Reading the interface between a minibinder and an S4 domain protein

A phenylalanine on a loop marks this binding site, amid a mixture of nonpolar side chains, arginines and an acidic tail. The target is an RNA-binding S4 domain-containing protein from Alphaproteobacteria, and the binder is a helical minibinder of 84 residues.

Target sequence: MDAWLWRTRFFKTRALATAVVSKGRVRINGERVKKASRLIRPGDILTFPQGNAIRVIRMLAPAERRGSAPEAQTHYEPVPDDPDD

Starting binder sequence: YRAERREMESVRREVERRLGRPVDRAAFERSFSAHQRVERFRSGGQPVSPAERRRQREAIIEAAVDDMIDYGTPFMRALRAQNQ

Modelled complex:
């Protein structure tokens, strides 16, 4: 999980991604992650802090490397703004 | 809309009760919105049973408590500033 967050450019360094996960700041489908190595799958919803915001994204694909920002964005999509109820 | 606003305020009061202190309103609202969105997305935007709604509320409360504990910590301030 931490590698994916780094590869998709949500965090500047791998160590920062590991720290965020280890401090329990990342949730998968609402559940706090306990292990930085926790596997994530396409369709999982990740919630984590980034800047002044809390990001809510849906994983689309695993990442094999830290690519450019456009390449990184192919691996996830934002969870849409609150849909009409 | 009144029900949702009432729900958010109810959650905020419970979060403050568990922490034993007031929370930053803007930070809380961002946290509540994010976690509510997670629960709504997982439900596919469909109405849920009262039992499931209670489960969602508790999940949101727990997540918000964690977020408010971390808000303003040196680690989280550094993360928000995007250390060079």
């Amino acid at each position: 999980m931490d590698a994916w967050l780094w590869r998709t450019r949500f965090f500047k360094t791998r160590a920062l991604a590991t720290a965020v996960v280890s401090k329990g700041r990342v949730r998968i489908n609402g559940e706090r992650v306990k292990k930085a190595s926790r596997l994530i799958r396409p369709g999982d919803i990740l919630t984590f802090p980034q800047g002044n915001a809390i990001r809510v994204i849906r994983m689309l694909a695993p990442a094999e490397r830290r690519g450019s920002a456009p390449e990184a964005q192919t691996h996830y999509e934002p969870v849409p703004d609150d849909p009409d109820d | 809309y009144r029900a949702e606003r009432r729900e958010m305020e109810s959650v905020r009061r419970e979060v403050e009760r568990r922490l034993g202190r007031p929370v930053d309103r803007a930070a809380f609202e961002r946290s509540f919105s994010a976690h509510q969105r997670v629960e709504r997305f997982r439900s596919g935007g469909q109405p849920v049973s009262p039992a499931e709604r209670r489960r969602q509320r508790e999940a949101i409360i727990e997540a918000a408590v964690d977020d408010m504990i971390d808000y303003g910590t040196p680690f989280m301030r550094a993360l928000r500033a995007q250390n060079q």

Every structure and every effect on binding described here is computed, not measured. Each mutant is made from and compared with the working design, meaning the best so far, which at first is the starting binder.

Is N83E a neutral change as far as predicted binding goes? Yes, it is neutral. Binder Asn83 lies in a loop near the end of the chain and only grazes target Lys12. Glutamate does the same, so the opposite charges apparently gain little from each other. The working design keeps Asn83.

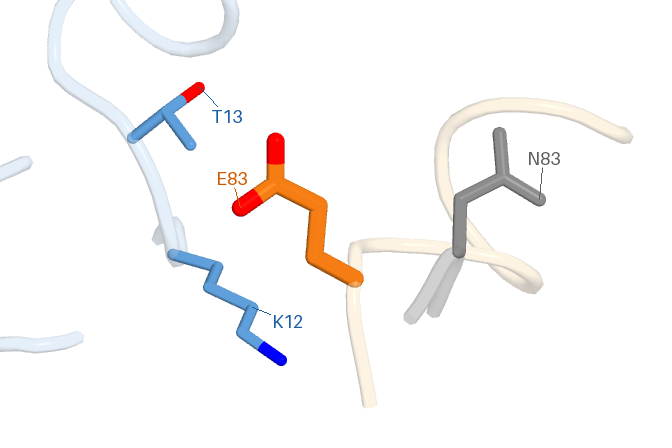
N83E beside target Lys12 and Thr13, with the old binder laid onto the new pose, the old side chain gray, the new one orange and target residues blue. Throughout, dashed lines are the polar contacts of just the one model drawn; the text follows the consensus of the predictions, so the two can differ.

Is the T73E mutant predicted to be better, worse or the same for binding? About the same. Neither threonine nor glutamate at this binder loop position holds a contact with the target, so the added charge has no evident partner. The mutation is left behind.

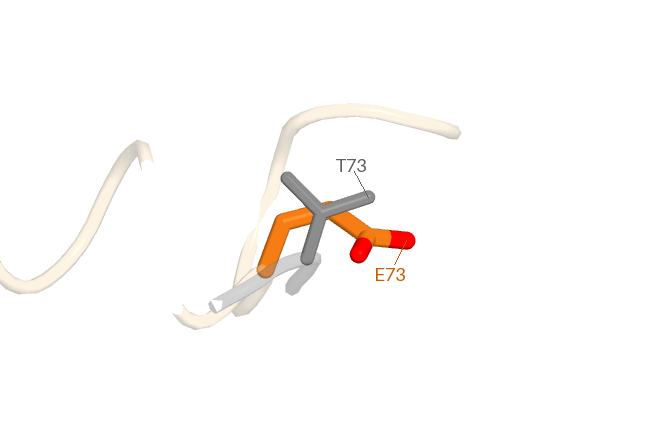
T73E, with no target residue near enough to be drawn.

Is the N83Q mutant expected to be a stronger binder than the working design? No, it is equivalent. Where binder Asn83 brushes target Lys12, the longer glutamine rests against target Phe11, and binder Arg30 also settles against target Asn52. These added contacts bring no clear advantage, and Asn83 stays.

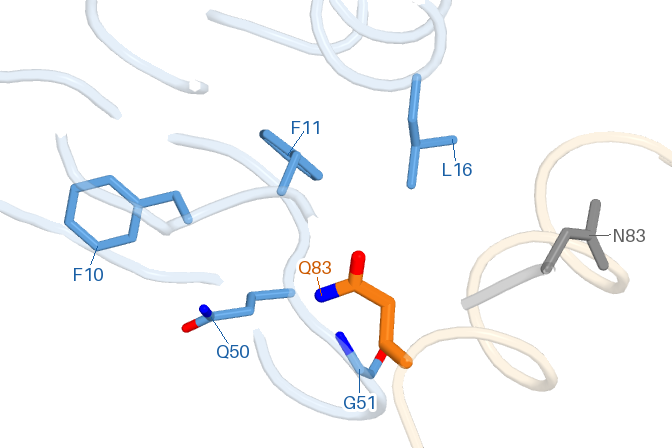
N83Q near target Phe10, Phe11, Leu16, Gln50 and Gly51, with the old binder overlaid on the new pose.

True or false: E4R with R80Y would cost the binder some predicted binding? False; it is retained. In binder helix 1, Glu4 sits near the like charge of target Asp82, while arginine just reaches that residue. In helix 4, Arg80 lies against target Gly51 and Asn52, and tyrosine keeps only Gly51. Binder Asp66 gains a salt bridge to target Arg25, while binder Phe75 loses target Leu16. Gains and losses may cancel, and neither mutation is kept.

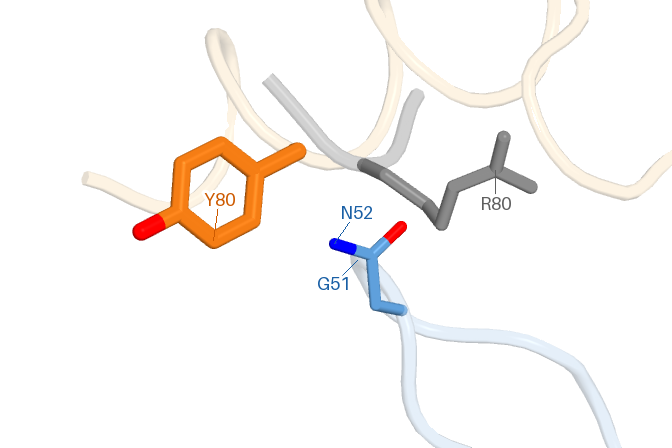
R80Y with target Gly51 and Asn52.

Is the D70A mutant modelled to bind less well than the working design? No, it is predicted to bind better. Asp70, in binder helix 3, forms a salt bridge with target Arg25. Alanine gives up the bridge but still touches the arginine, which now meets binder Met76 too, and binder Arg30 leans on target Asn52. A partly buried carboxylate must shed water, so nonpolar contact may be the better bargain here. D70A enters the working design.

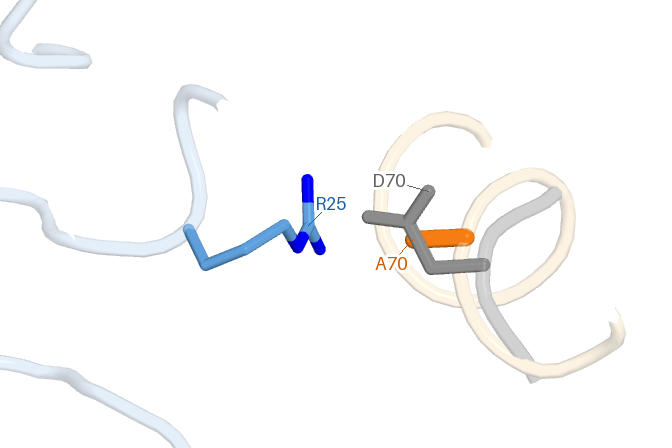
D70A with target Arg25.

Is R42Q neutral for computed binding? Yes. At this position in binder helix 2, arginine and glutamine both touch target Asn29 and hydrogen bond to its backbone, which suggests that the positive charge adds little. The working design is unchanged.

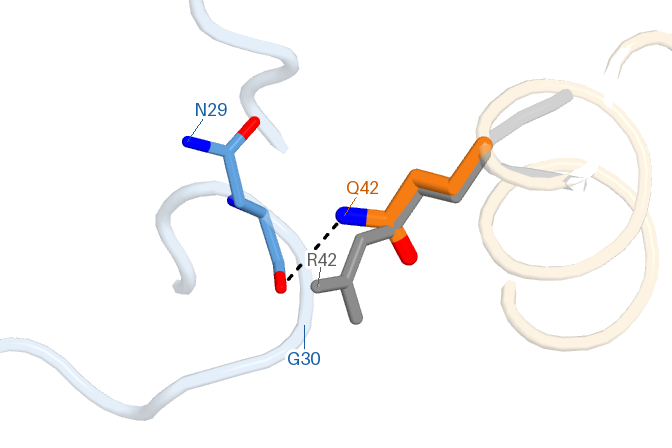
R42Q beside target Asn29 and Gly30.

Does Y1H make predicted binding better, worse or the same? Better, by a large margin. Neither tyrosine nor histidine at the binder's first position makes a lasting contact with the target, so the contacts do not explain the gain. Y1H is carried forward alongside D70A.

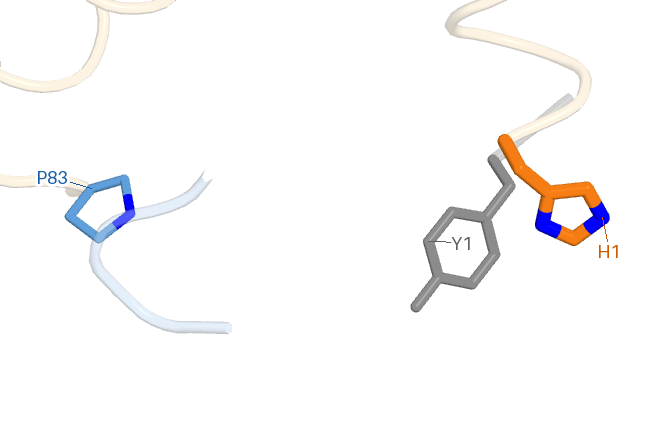
Y1H with target Pro83.

Is the F75T mutant a stronger binder in the prediction? No, it is far weaker. Phe75, in binder helix 4, spreads its ring across Leu16, Ala19, Val20 and Lys23 on a target helix. Threonine reaches only Lys23, probably leaving this largely nonpolar patch poorly covered. A new backbone hydrogen bond between binder Asp66 and target Arg25 does not compensate, and Phe75 stays.

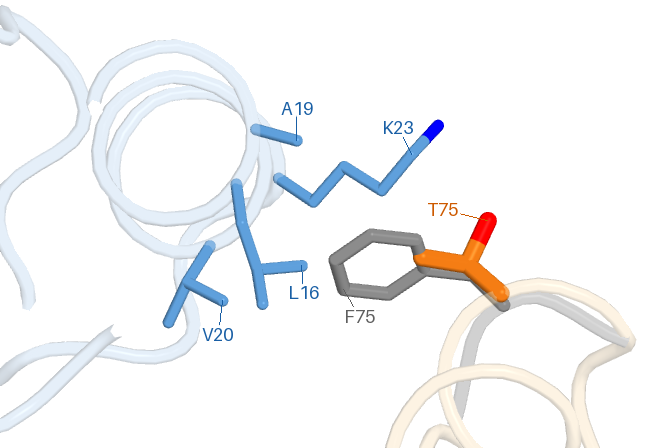
F75T facing target Leu16, Ala19, Val20 and Lys23.

True or false: A59K is expected to cost some binding? False; predicted binding holds. Ala59, in binder helix 3, has no stable contact with the target, and lysine only skims target Glu31. Such a loose meeting of opposite charges is probably worth little, and the mutation is not kept.

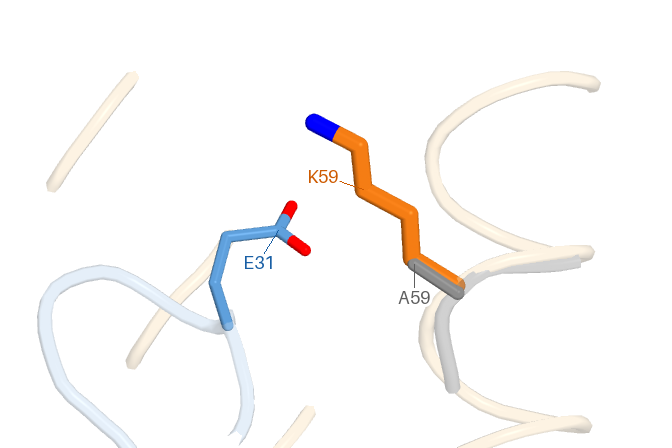
A59K with target Glu31.

Is the F75R mutant predicted to bind less well than the working design? Yes, far less well. Of the phenylalanine's partners, arginine keeps only target Lys23, placing two positive charges close together. Binder helix 4 also changes its hold: Met76 and Leu79 lose target Pro49, and Leu79 trades target Leu16 for Ala19. New contacts from binder Gln82 and Asn83 do not rescue it. Since small threonine and long arginine both fare badly, the likely common cause is loss of the broad nonpolar ring. Phe75 remains.

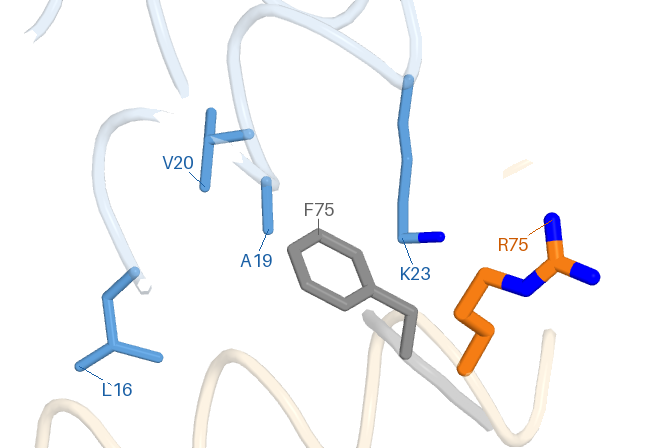
F75R beside target Leu16, Ala19, Val20 and Lys23.

Is R37H a neutral change for modelled binding? No, it is detrimental. Arg37, in binder helix 2, lies against target Val56, hydrogen bonds to the backbone of target Val79 and forms a salt bridge with target Asp81. Histidine touches target Val79, Pro80 and Asp81 and hydrogen bonds to their backbone, but loses the bridge and Val56. The reach and charge of arginine seem to suit the acidic tail better, so Arg37 stays.

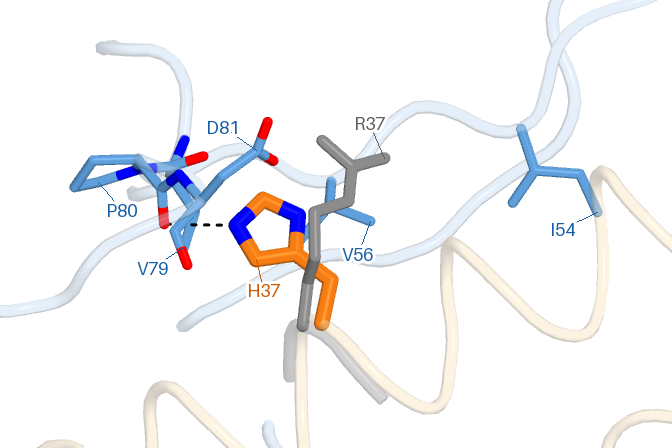
R37H among target Ile54, Val56, Val79, Pro80 and Asp81.

Is the mutant with S31Y and L79A predicted to bind better, worse or the same? Far worse. Ser31, in binder helix 2, lightly touches target Ile54, while Leu79, in helix 4, sits on target Leu16 and Pro49. The mutant cannot be placed reliably on the target, so its contacts are unknown. Added bulk at one site or lost nonpolar surface at the other could be responsible, and this pair cannot separate them. Neither is kept.

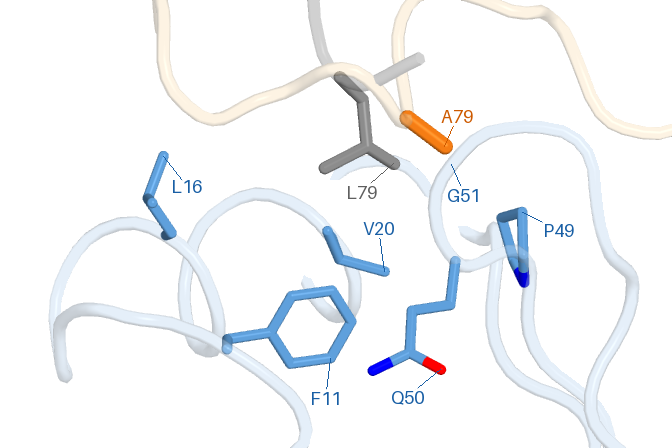
L79A with target Phe11, Leu16, Val20 and Pro49 to Gly51.

Do D67F and R80T together make a stronger predicted binder? No, a much weaker one. Asp67, in binder helix 3, has a salt bridge to target Arg25 in the working design, whereas phenylalanine contacts target Ile54 instead. Threonine at binder position 80 touches target Gly51 and hydrogen bonds to its backbone, but lets go of Asn52. Despite new contacts from binder His35 and Asp66, binder Phe75 loses target Leu16 and Val20. Both the missing bridge and the looser ring may matter, but neither mutation can be blamed alone, and both are dropped.

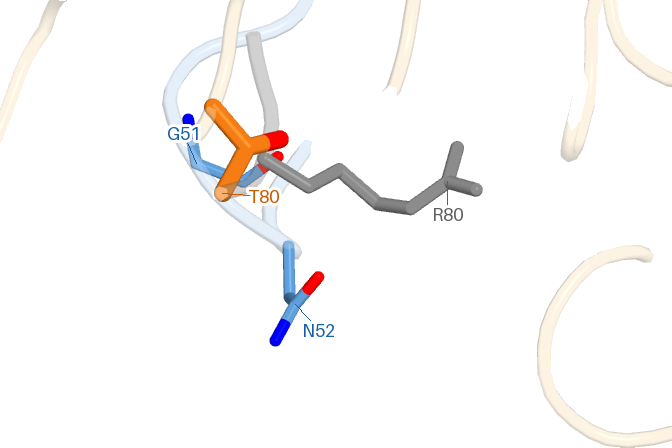
R80T with target Gly51 and Asn52.

True or false: Q82A would take away some computed binding? False; it stays about level. Binder Gln82, in the terminal loop, makes glancing contact with target Leu16, and alanine has no steady partner. That contact appears dispensable, but removing it gains nothing, so the working design stands.

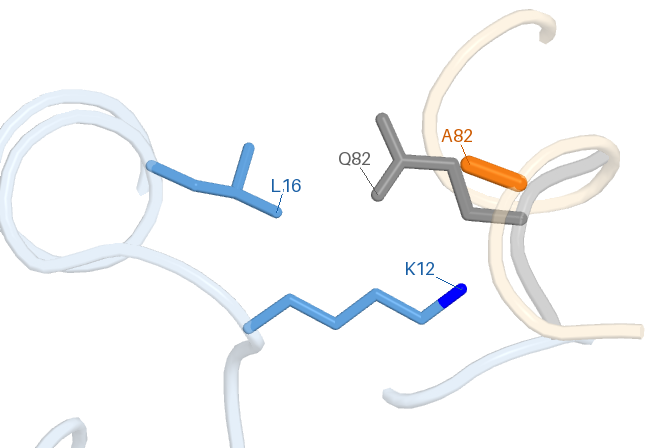
Q82A near target Lys12 and Leu16.

Is the mutant with Q36R and R42T expected to bind less well? No, its predicted binding is better. Both positions lie in binder helix 2. Position 36 has no persistent target contact before or after, and threonine at 42 gives up the arginine's contact and backbone hydrogen bond with target Asn29. The contacts offer no reason for the gain, and neither mutation can take sole credit. Both join the working design.

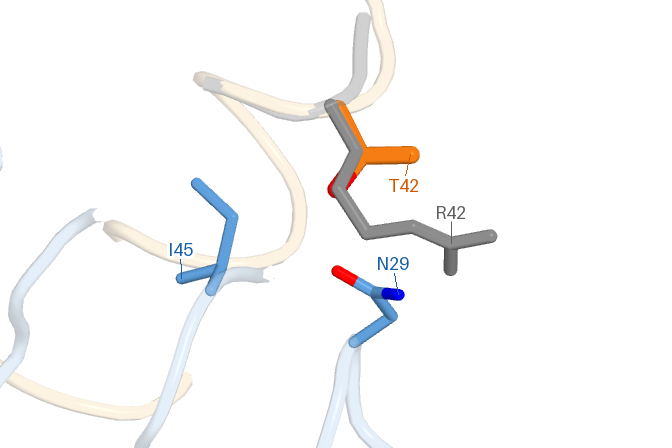
R42T with target Asn29 and Ile45.

Is V38E neutral as far as predicted binding goes? No, it is strongly detrimental. Val38, in binder helix 2, sits loosely among target Asn29, Gly30, Ile45, Thr47 and Val56. Glutamate contacts Asn29 and hydrogen bonds to the Gly30 backbone, while binder Arg37 loses its hydrogen bond to target Val79. A charge is probably a poor fit beside these nonpolar strand residues. Val38 is retained.

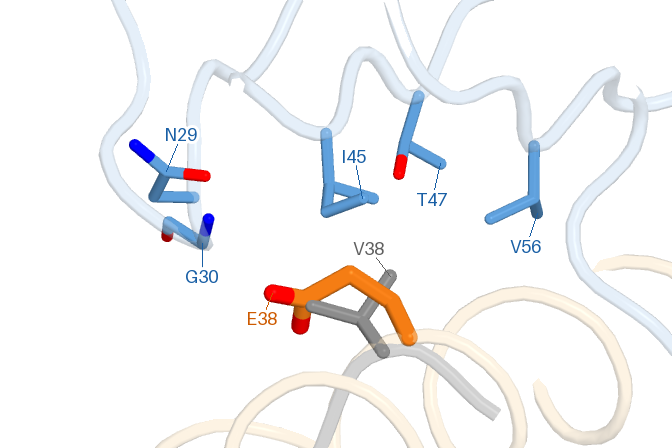
V38E among target Asn29, Gly30, Ile45, Thr47 and Val56.

Do D66L and L79E leave modelled binding better, worse or the same? Much worse. Asp66, in binder helix 3, forms salt bridges with target Arg27 and Arg32, while leucine merely touches Arg32. Binder Leu79 nestles among target Phe11, Leu16, Val20 and Pro49; glutamate loses Val20 and Pro49 and hydrogen bonds to the target Gly51 backbone. Binder Ala63 and Met76 also lose target Arg27 and Arg25, respectively. Each mutation looks chemically mismatched, though their effects are not separated. Neither is carried forward.

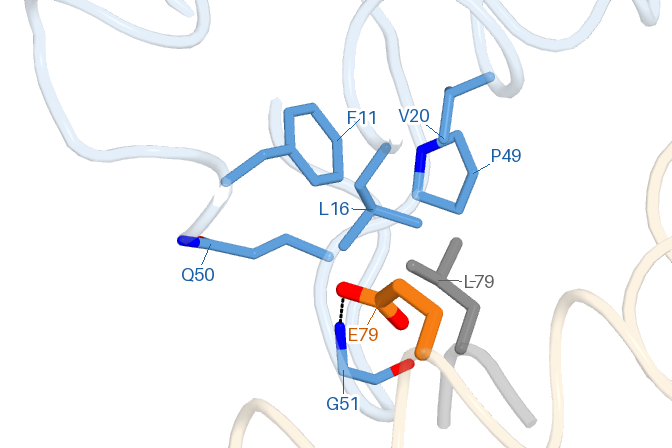
L79E with target Phe11, Leu16, Val20 and Pro49 to Gly51.

Does S31Y alone give a stronger predicted binder than the working design? No, a far weaker one. Binder Ser31 only brushes target Ile54, and with tyrosine there the prediction finds no trustworthy arrangement of the complex. There may be too little room for a ring. S31Y could therefore account for the earlier result with L79A, leaving the effect of L79A itself unknown. Ser31 stays.

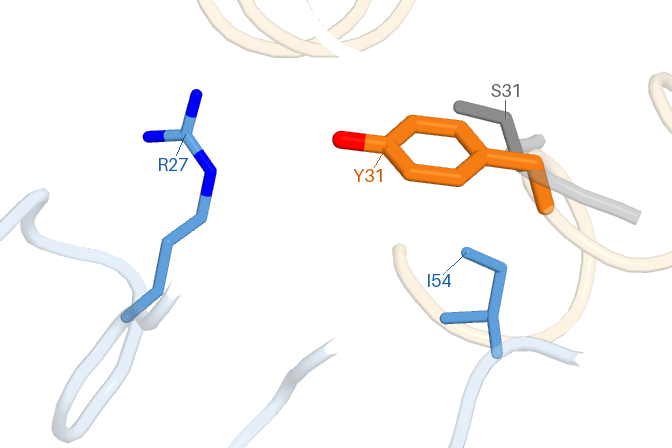
S31Y with target Arg27 and Ile54.

The best design overall carries Y1H, Q36R, R42T and D70A. It is predicted to bind far better than the start, and its interface is modelled with confidence.

Final binder sequence: HRAERREMESVRREVERRLGRPVDRAAFERSFSAHRRVERFTSGGQPVSPAERRRQREAIIEAAVDDMIAYGTPFMRALRAQNQ

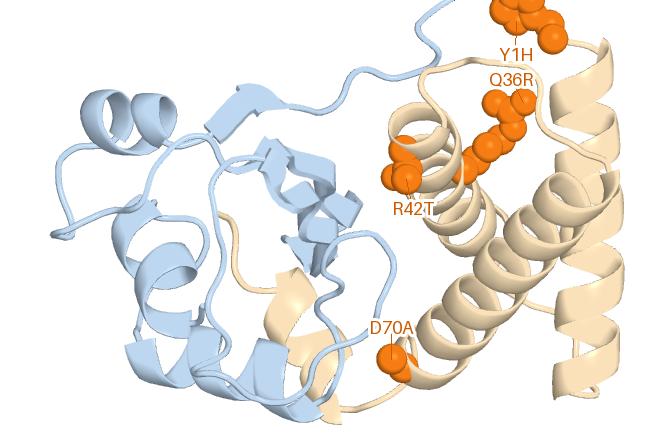
The whole final complex, with the target pale blue, the binder pale orange and side chains that differ from the start as orange spheres.

The predictions favor large nonpolar side chains on binder helix 4: Phe75 across target Leu16, Ala19, Val20 and Lys23, Leu79 among target Phe11, Leu16, Val20 and Pro49, and Met76 against target Arg25 and Pro49. Of these, only Phe75 is tested alone. On helix 3 they favor alanine over aspartate at 70, with Asp66 and Asp67 meeting the target's arginines, although support for those two acids comes from paired mutations. On helix 2 they favor Arg37 beside the target's acidic tail, while the untested Phe41 covers target Ile45, Arg58, Val79 and Pro80. Binder His1 and the pair of Arg36 and Thr42 are also favored, for reasons the contacts do not show. The changes to avoid in the binder are a polar or charged residue at 75, histidine at 37, an acid at 38 and a bulky ring at 31.